# Fitting a minibinder to an ArsR family regulator

This site asks a binder to handle two kinds of chemistry at once. Small and nonpolar side chains on a helical surface sit close to arginines, glutamates and the polar groups of neighbouring strands and loops, so covering the surface means finding partners for both. The target is an ArsR family transcriptional regulator from Planctomycetia, possibly a single domain of it.

Target sequence: MIDELELLRQTPVLRKLLGHYAQLAGHDRTAWQDRLMQLDELPPREMTRLHGELIAFNWLEQNTAGCPGLRQGVVPCCYRVTTAGLRALKQADED

Starting binder, a 65-residue helical miniprotein: SEEEIIKRLKVELFNKFADLPLDPNTKEVLIFQFIELYIKRVKNGEEATEESKEEFIKIVDEALQ

The two are predicted to dock like this:
């Protein structure tokens, strides 16, 4: 069993990525957001892996059905923080 | 449990696709499609076990060749 909250506490870049989507949610938690393409000079493979962890832990949700507001011809995968993701981020900061 | 197996599958598929020479959004759409396929197989009677997950990952590997 993975202690997901402890992983979040120990992994600054994972918290930064989750925090990015949390910050974009701001006043509209239902809005879909573009996939973050660059963080902290990380290679693309790390960005994919980190998104995978957020998705697997139910902290981020994915939409592949065409994201409202995106330019036509842009790859349609977009993301949104979940209530569980917001809770996890807050709990990771409370220590 | 079924939830834990699906969680592991998600992590493993994202890791597997991370190394492919495709753009990130294309990778993540394909990963979503494979995850949905596995979930559909489980809904249709396949037991969600580490063994069935590993066998599904082999199917994904063959599809990517």
């Amino acid at each position: 069993m993975i202690d997901e909250l402890e992983l979040l506490r120990q992994t600054p870049v994972l918290r930064k990525l989750l925090g990015h989507y949390a910050q974009l949610a701001g006043h509209d938690r239902t809005a879909w957001q573009d996939r973050l393409m660059q963080l902290d000079e990380l290679p693309p493979r790390e960005m994919t892996r980190l998104h995978g962890e957020l998705i697997a832990f139910n902290w981020l949700e994915q939409n592949t059905a065409g994201c409202p507001g995106l330019r036509q011809g842009v790859v349609p995968c977009c993301y949104r923080v979940t209530t569980a993701g917001l809770r996890a981020l807050k709990q990771a900061d409370e220590d | 449990s079924e939830e834990e197996i699906i969680k592991r599958l998600k992590v493993e598929l994202f890791n597997k696709f991370a190394d492919l020479p495709l753009d990130p959004n294309t990778k993540e759409v394909l990963i979503f499609q494979f995850i949905e396929l596995y979930i559909k197989r489980v809904k249709n009677g396949e037991e969600a076990t580490e063994e069935s997950k590993e066998e599904f990952i082999k199917i994904v590997d063959e599809a990517l060749q």

Nothing here is measured in a lab: all structures and outcomes are computed. Each round is compared with the incumbent, the best design so far.

## Round 1: P24G

The binder's P24, in helix 2, rests against the target's R35 and M37. P24G is predicted to be a strongly affinity-reducing change, and no reliable bound arrangement emerges. Glycine gives up both the ring's nonpolar surface and its backbone rigidity, and either could matter.

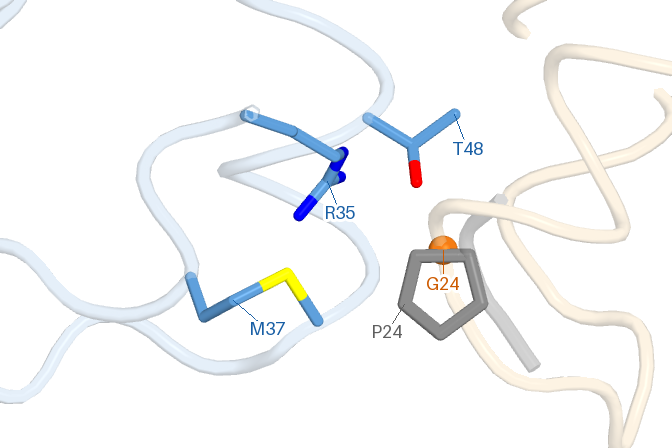
P24G beside target R35, M37 and T48, with the old side chain gray, the new one orange and target residues blue. Only one of the repeated predictions is pictured each time, with dashes for its possible hydrogen bonds; the text goes by what most predictions agree on, which may be fewer bonds.

## Round 2: V29M and F32E

On binder helix 2, V29 contacts target T64, while F32 lies against Q62 and T64. With V29M and F32E introduced, the predicted verdict is essentially no change. M29 only grazes T64 and C77, and E32 keeps the T64 contact. The aromatic ring seems dispensable, though one substitution could be masking the other.

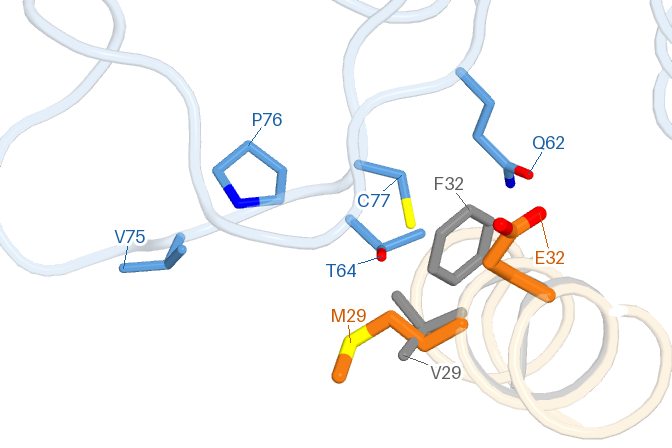
V29M and F32E with target Q62, T64, V75, P76 and C77.

## Round 3: P24K

Lysine replaces the binder proline that meets target R35 and M37. Binding-wise, P24K is predicted to be severely impaired, with no dependable placement on the target. A positive charge near R35 may hurt, but glycine also fares badly, so losing proline is the simpler explanation.

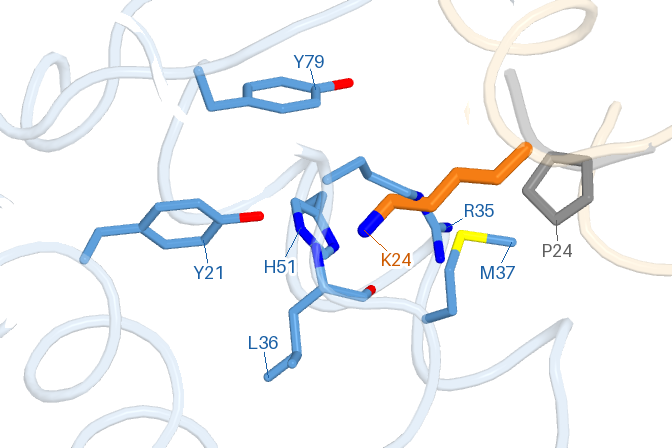
P24K laid onto the earlier design's pose, near target R35, M37, H51 and Y79.

## Round 4: A18Y

The binder's A18, in the loop after helix 1, tucks against target R45 and T48. A18Y underperforms the incumbent by a wide margin in the prediction, and the complex cannot be modelled with confidence. A space that suits a methyl group probably cannot hold a phenol ring.

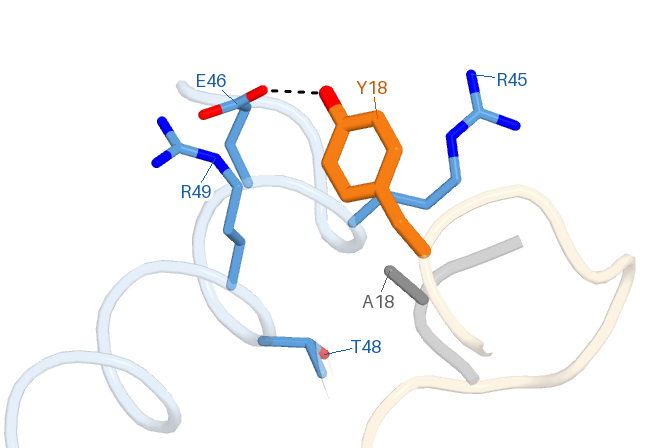
A18Y with target R45, E46, T48 and R49.

## Round 5: F32N

F32N puts a small amide in place of the binder ring lying on target Q62 and T64. Predicted affinity improves. N32 stays against T64 and hydrogen-bonds to it, which phenylalanine's side chain cannot do. This polar patch plausibly prefers a compact polar partner. The F32N design becomes the incumbent.

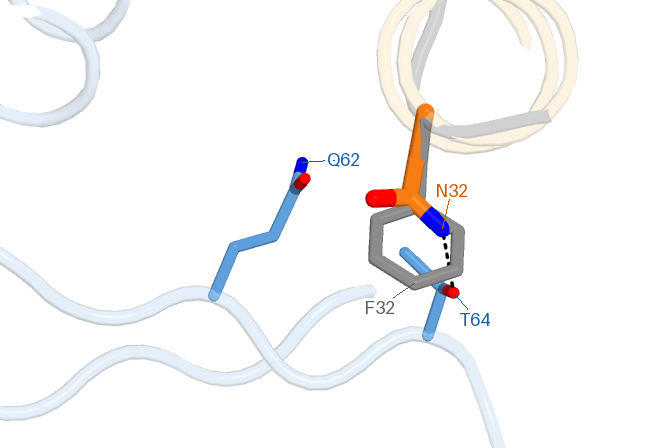
F32N with target Q62 and T64.

## Round 6: K10A and F14L

On binder helix 1, K10 touches target A56, and F14 covers T48, G52 and I55. Together, K10A and F14L are predicted to reduce affinity sharply, leaving no trustworthy pose. Both shrink side chains facing the target helix, so lost packing is a likely cause, but neither can be blamed individually.

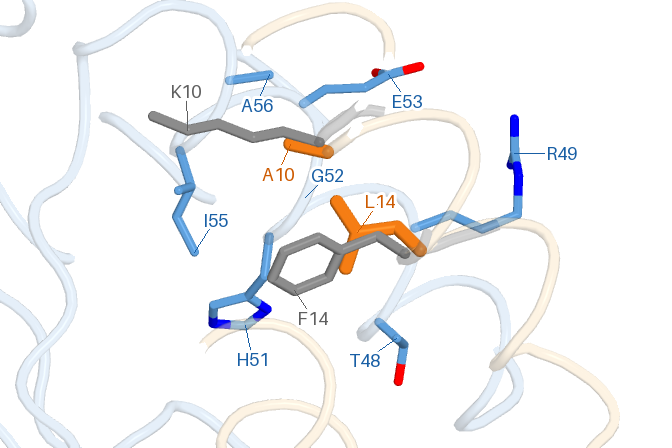
K10A and F14L laid onto the earlier design's pose, near target T48, G52, I55 and A56.

## Round 7: K10R

K10R keeps the charge of the binder lysine that leans on target A56. The computed verdict is a large impairment, again without a credible complex. Charge alone is evidently insufficient. Arginine's broad guanidinium may fit poorly where lysine's slender chain lies, though there are no contacts to confirm this.

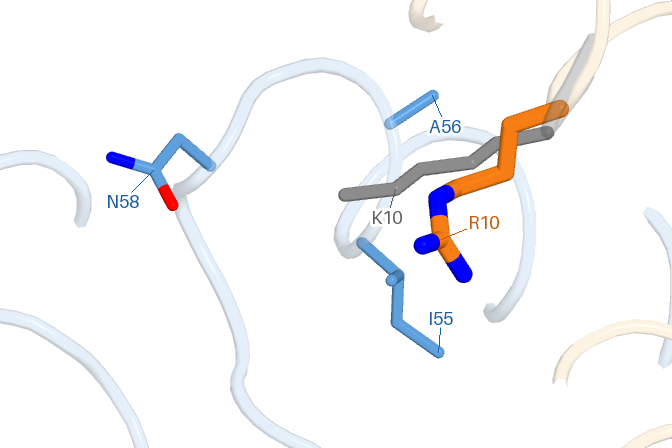
K10R with target I55, A56 and N58.

## Round 8: V11L

The binder's V11, in helix 1, only just reaches target A56. Binding is predicted to improve with V11L. Leucine settles against E53, A56 and F57, while binder K7 loses its packing against target E4. The longer nonpolar side chain probably fills space that valine leaves open. V11L joins F32N in the incumbent.

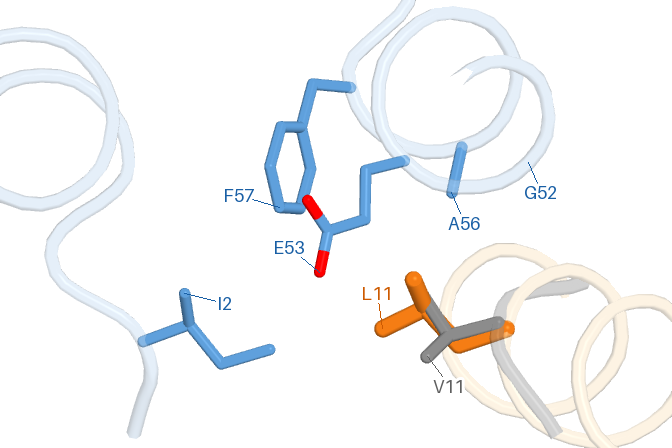
V11L with target I2, G52, E53, A56 and F57.

## Round 9: E62K

The binder's E62, in helix 3, has no consistent contact with the target. In the prediction, E62K roughly matches the incumbent and is not kept. Lysine finds no partner either, so the charge reversal is probably too remote to matter.

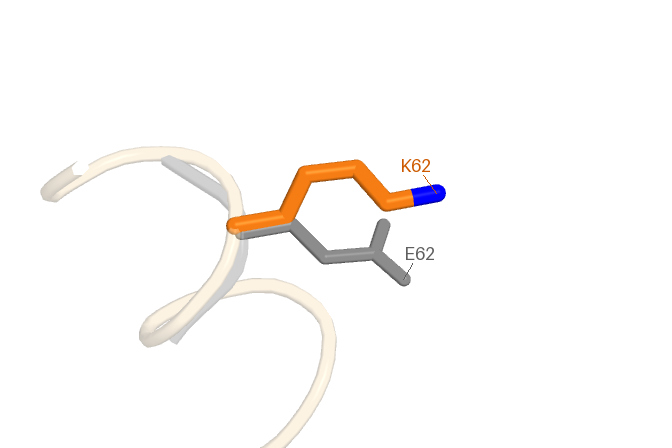
E62K, with no target residue close enough to draw.

## Round 10: E46L and I59E

The binder's loop residue E46 and helix 3 residue I59 both lack lasting target contacts. With E46L and I59E, predicted affinity is about maintained. Neither new side chain engages the target. A salt bridge between binder D19 and target R45, also seen in the starting design, reappears without evident benefit. The incumbent stays.

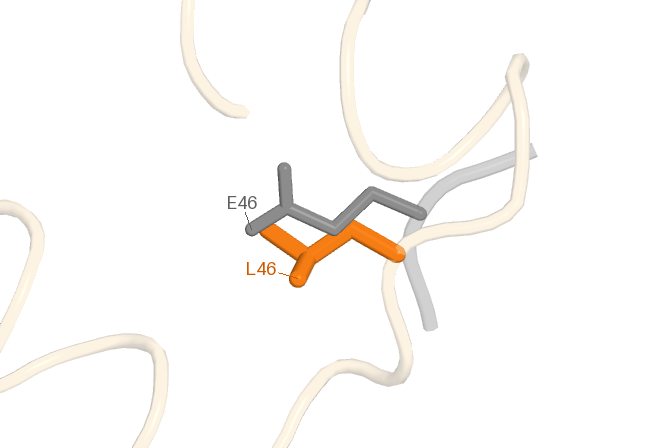
E46L, with no target residue near enough to show.

## Round 11: F14Y

F14Y adds a hydroxyl to the binder ring covering target T48, G52 and I55. This is predicted to be an affinity-reducing change. Y14 retains those contacts and hydrogen-bonds to target Q62, as does binder E28 in a new interaction. However, E28 loses its backbone hydrogen bond to Q62 and its packing on R35, and binder V29 leaves T64. In this design, accommodating the hydroxyl may unsettle helix 2.

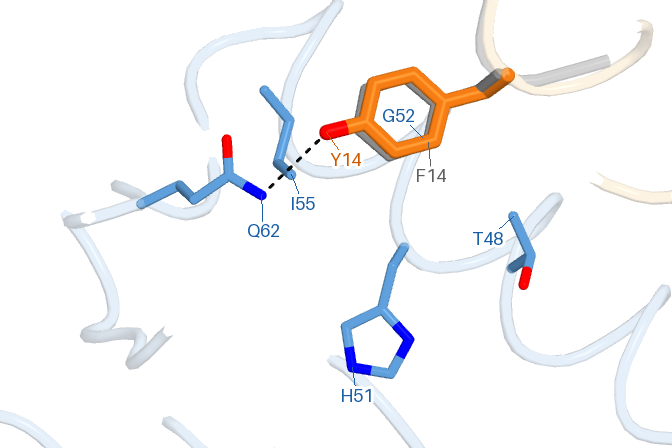
F14Y with target T48, H51, G52, I55 and Q62.

## Round 12: I59E

I59E now stands alone, at a binder helix 3 position that does not engage the target. The predicted verdict is no real change. Glutamate also stays clear of the interface, consistent with round 10, and is not retained.

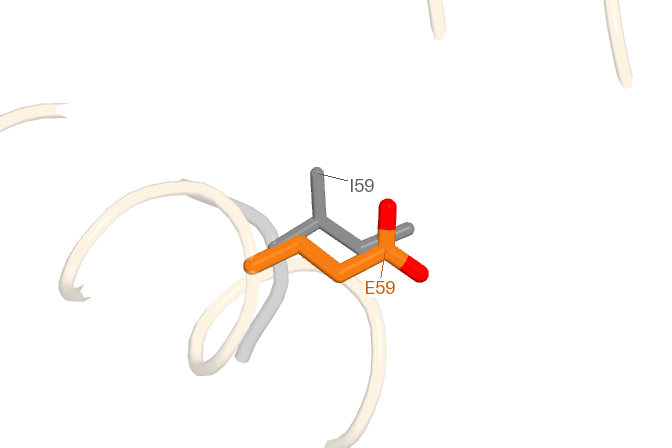
I59E, with no target residue within drawing range.

## Round 13: A18I

A18I places a branched side chain where the binder's alanine meets target R45 and T48. Binding is predicted to be impaired. I18 keeps both contacts and adds R49, while binder K10 gains a hydrogen bond to N58 and D19 a salt bridge to R45. Yet binder L11 loses F57, and N15 loses R49. As with tyrosine, bulk is the likely problem, here perhaps shifting helix 1.

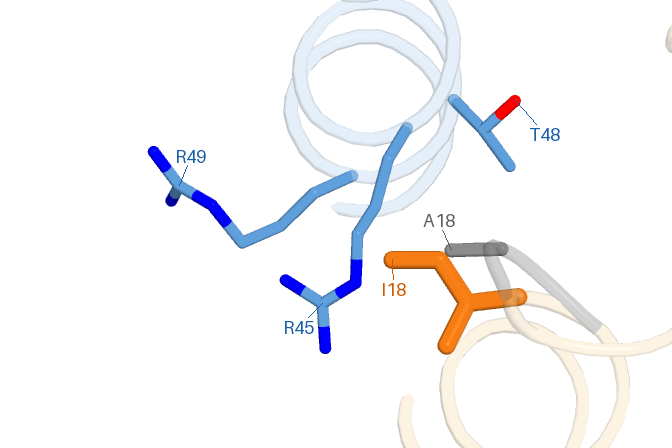
A18I with target R45, T48 and R49.

## Round 14: E46L

E46L is tried alone, in a binder loop with no persistent target contact. Its computed standing is about level with the incumbent, which remains. Leucine does not engage the target, and binder N15's contact with R49 lapses at no apparent cost.

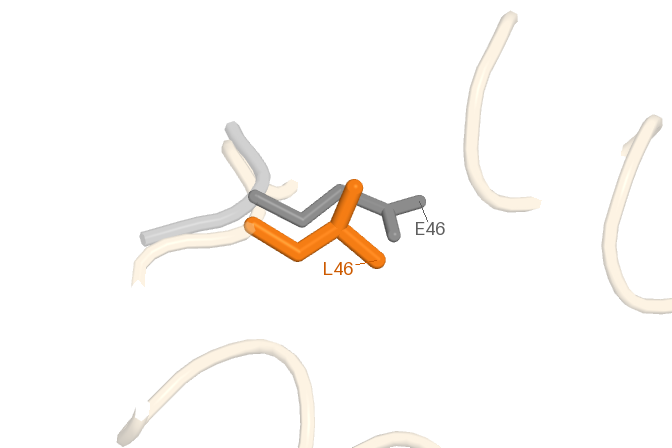
E46L, with no target residue close enough to appear.

## Round 15: A18G and V29F

The binder's A18 sits against target R45 and T48, and V29 against T64. With A18G and V29F, predicted affinity improves. G18 scarcely meets its neighbours, while F29 spans T64 and P76. Binder D19 now packs against R45 and N25 against C77, and E28 hydrogen-bonds to T48. N25 loses a hydrogen bond to the C77 backbone, and E28 its packing on R35.

Glycine may relieve crowding, and phenylalanine may cover the target loop better, but their contributions cannot be separated. Both enter the incumbent.

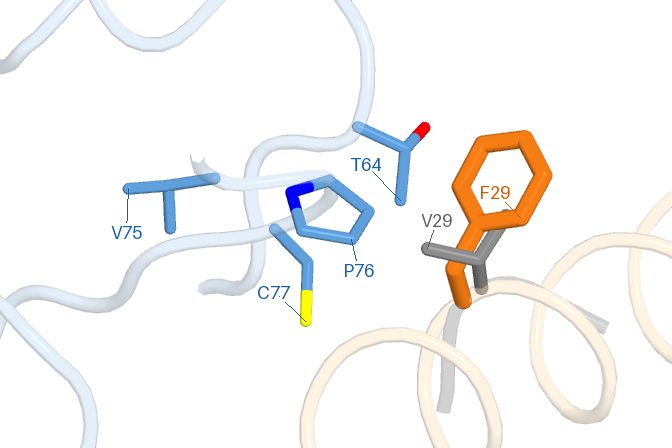
V29F with target T64, V75, P76 and C77.

## Round 16: F14Y and N25Q

The binder's F14 covers target T48, G52 and I55, while N25, in helix 2, contacts P76 and C77. F14Y with N25Q is predicted to be roughly affinity-neutral. Y14 again keeps its packing and hydrogen-bonds to Q62, and Q25 additionally reaches M37. Either glutamine or the round 15 substitutions might offset tyrosine's earlier cost. The pair is not adopted.

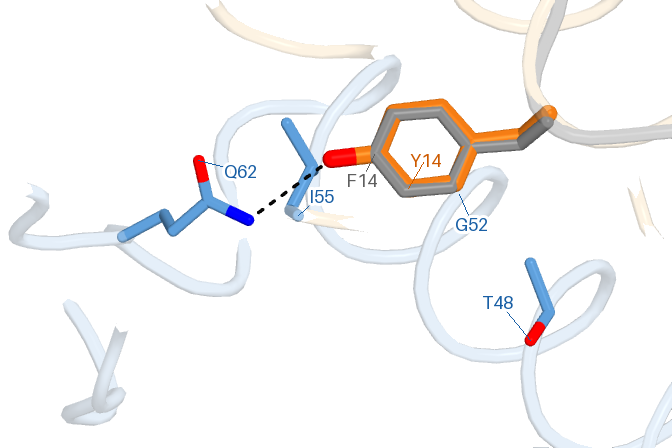
F14Y with target T48, G52, I55 and Q62.

## The resulting design

The best design carries V11L, A18G, V29F and F32N. Its predicted binding is far better than the starting design's, and its interface is modelled with confidence.

Final sequence: SEEEIIKRLKLELFNKFGDLPLDPNTKEFLINQFIELYIKRVKNGEEATEESKEEFIKIVDEALQ

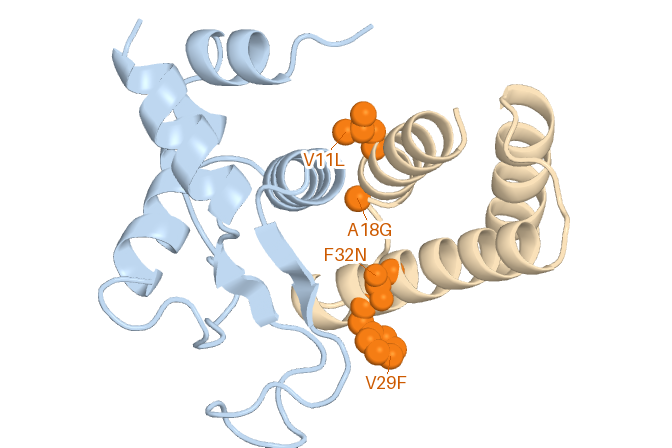
The whole final complex, with the target pale blue, the binder pale orange and side chains that differ from the start as orange spheres.

## What this target wants

On binder helix 1, the predictions favor nonpolar coverage of the target's helical face: leucine at 11 against E53, A56 and F57, and phenylalanine at 14 over T48, G52 and I55. Lysine is preferred to arginine at 10. In the following loop, position 18 does best kept small beside R45 and T48.

On helix 2, they favor proline at 24 against R35 and M37, and a compact amide at 32 beside Q62 and T64, although its T64 hydrogen bond does not persist in the final model. Phenylalanine at 29 suits T64 and P76, with support only in combination with glycine at 18. Binder K7 and E28 form modelled salt bridges to target E4 and R35 respectively, but neither position is varied.

The predictions argue against replacing P24, enlarging residue 18, or shrinking residues 10 and 14 together. Tyrosine at 14 brings no predicted advantage despite its extra hydrogen bond, and the substitutions tried at binder positions 46, 59 and 62, away from the interface, make little computed difference.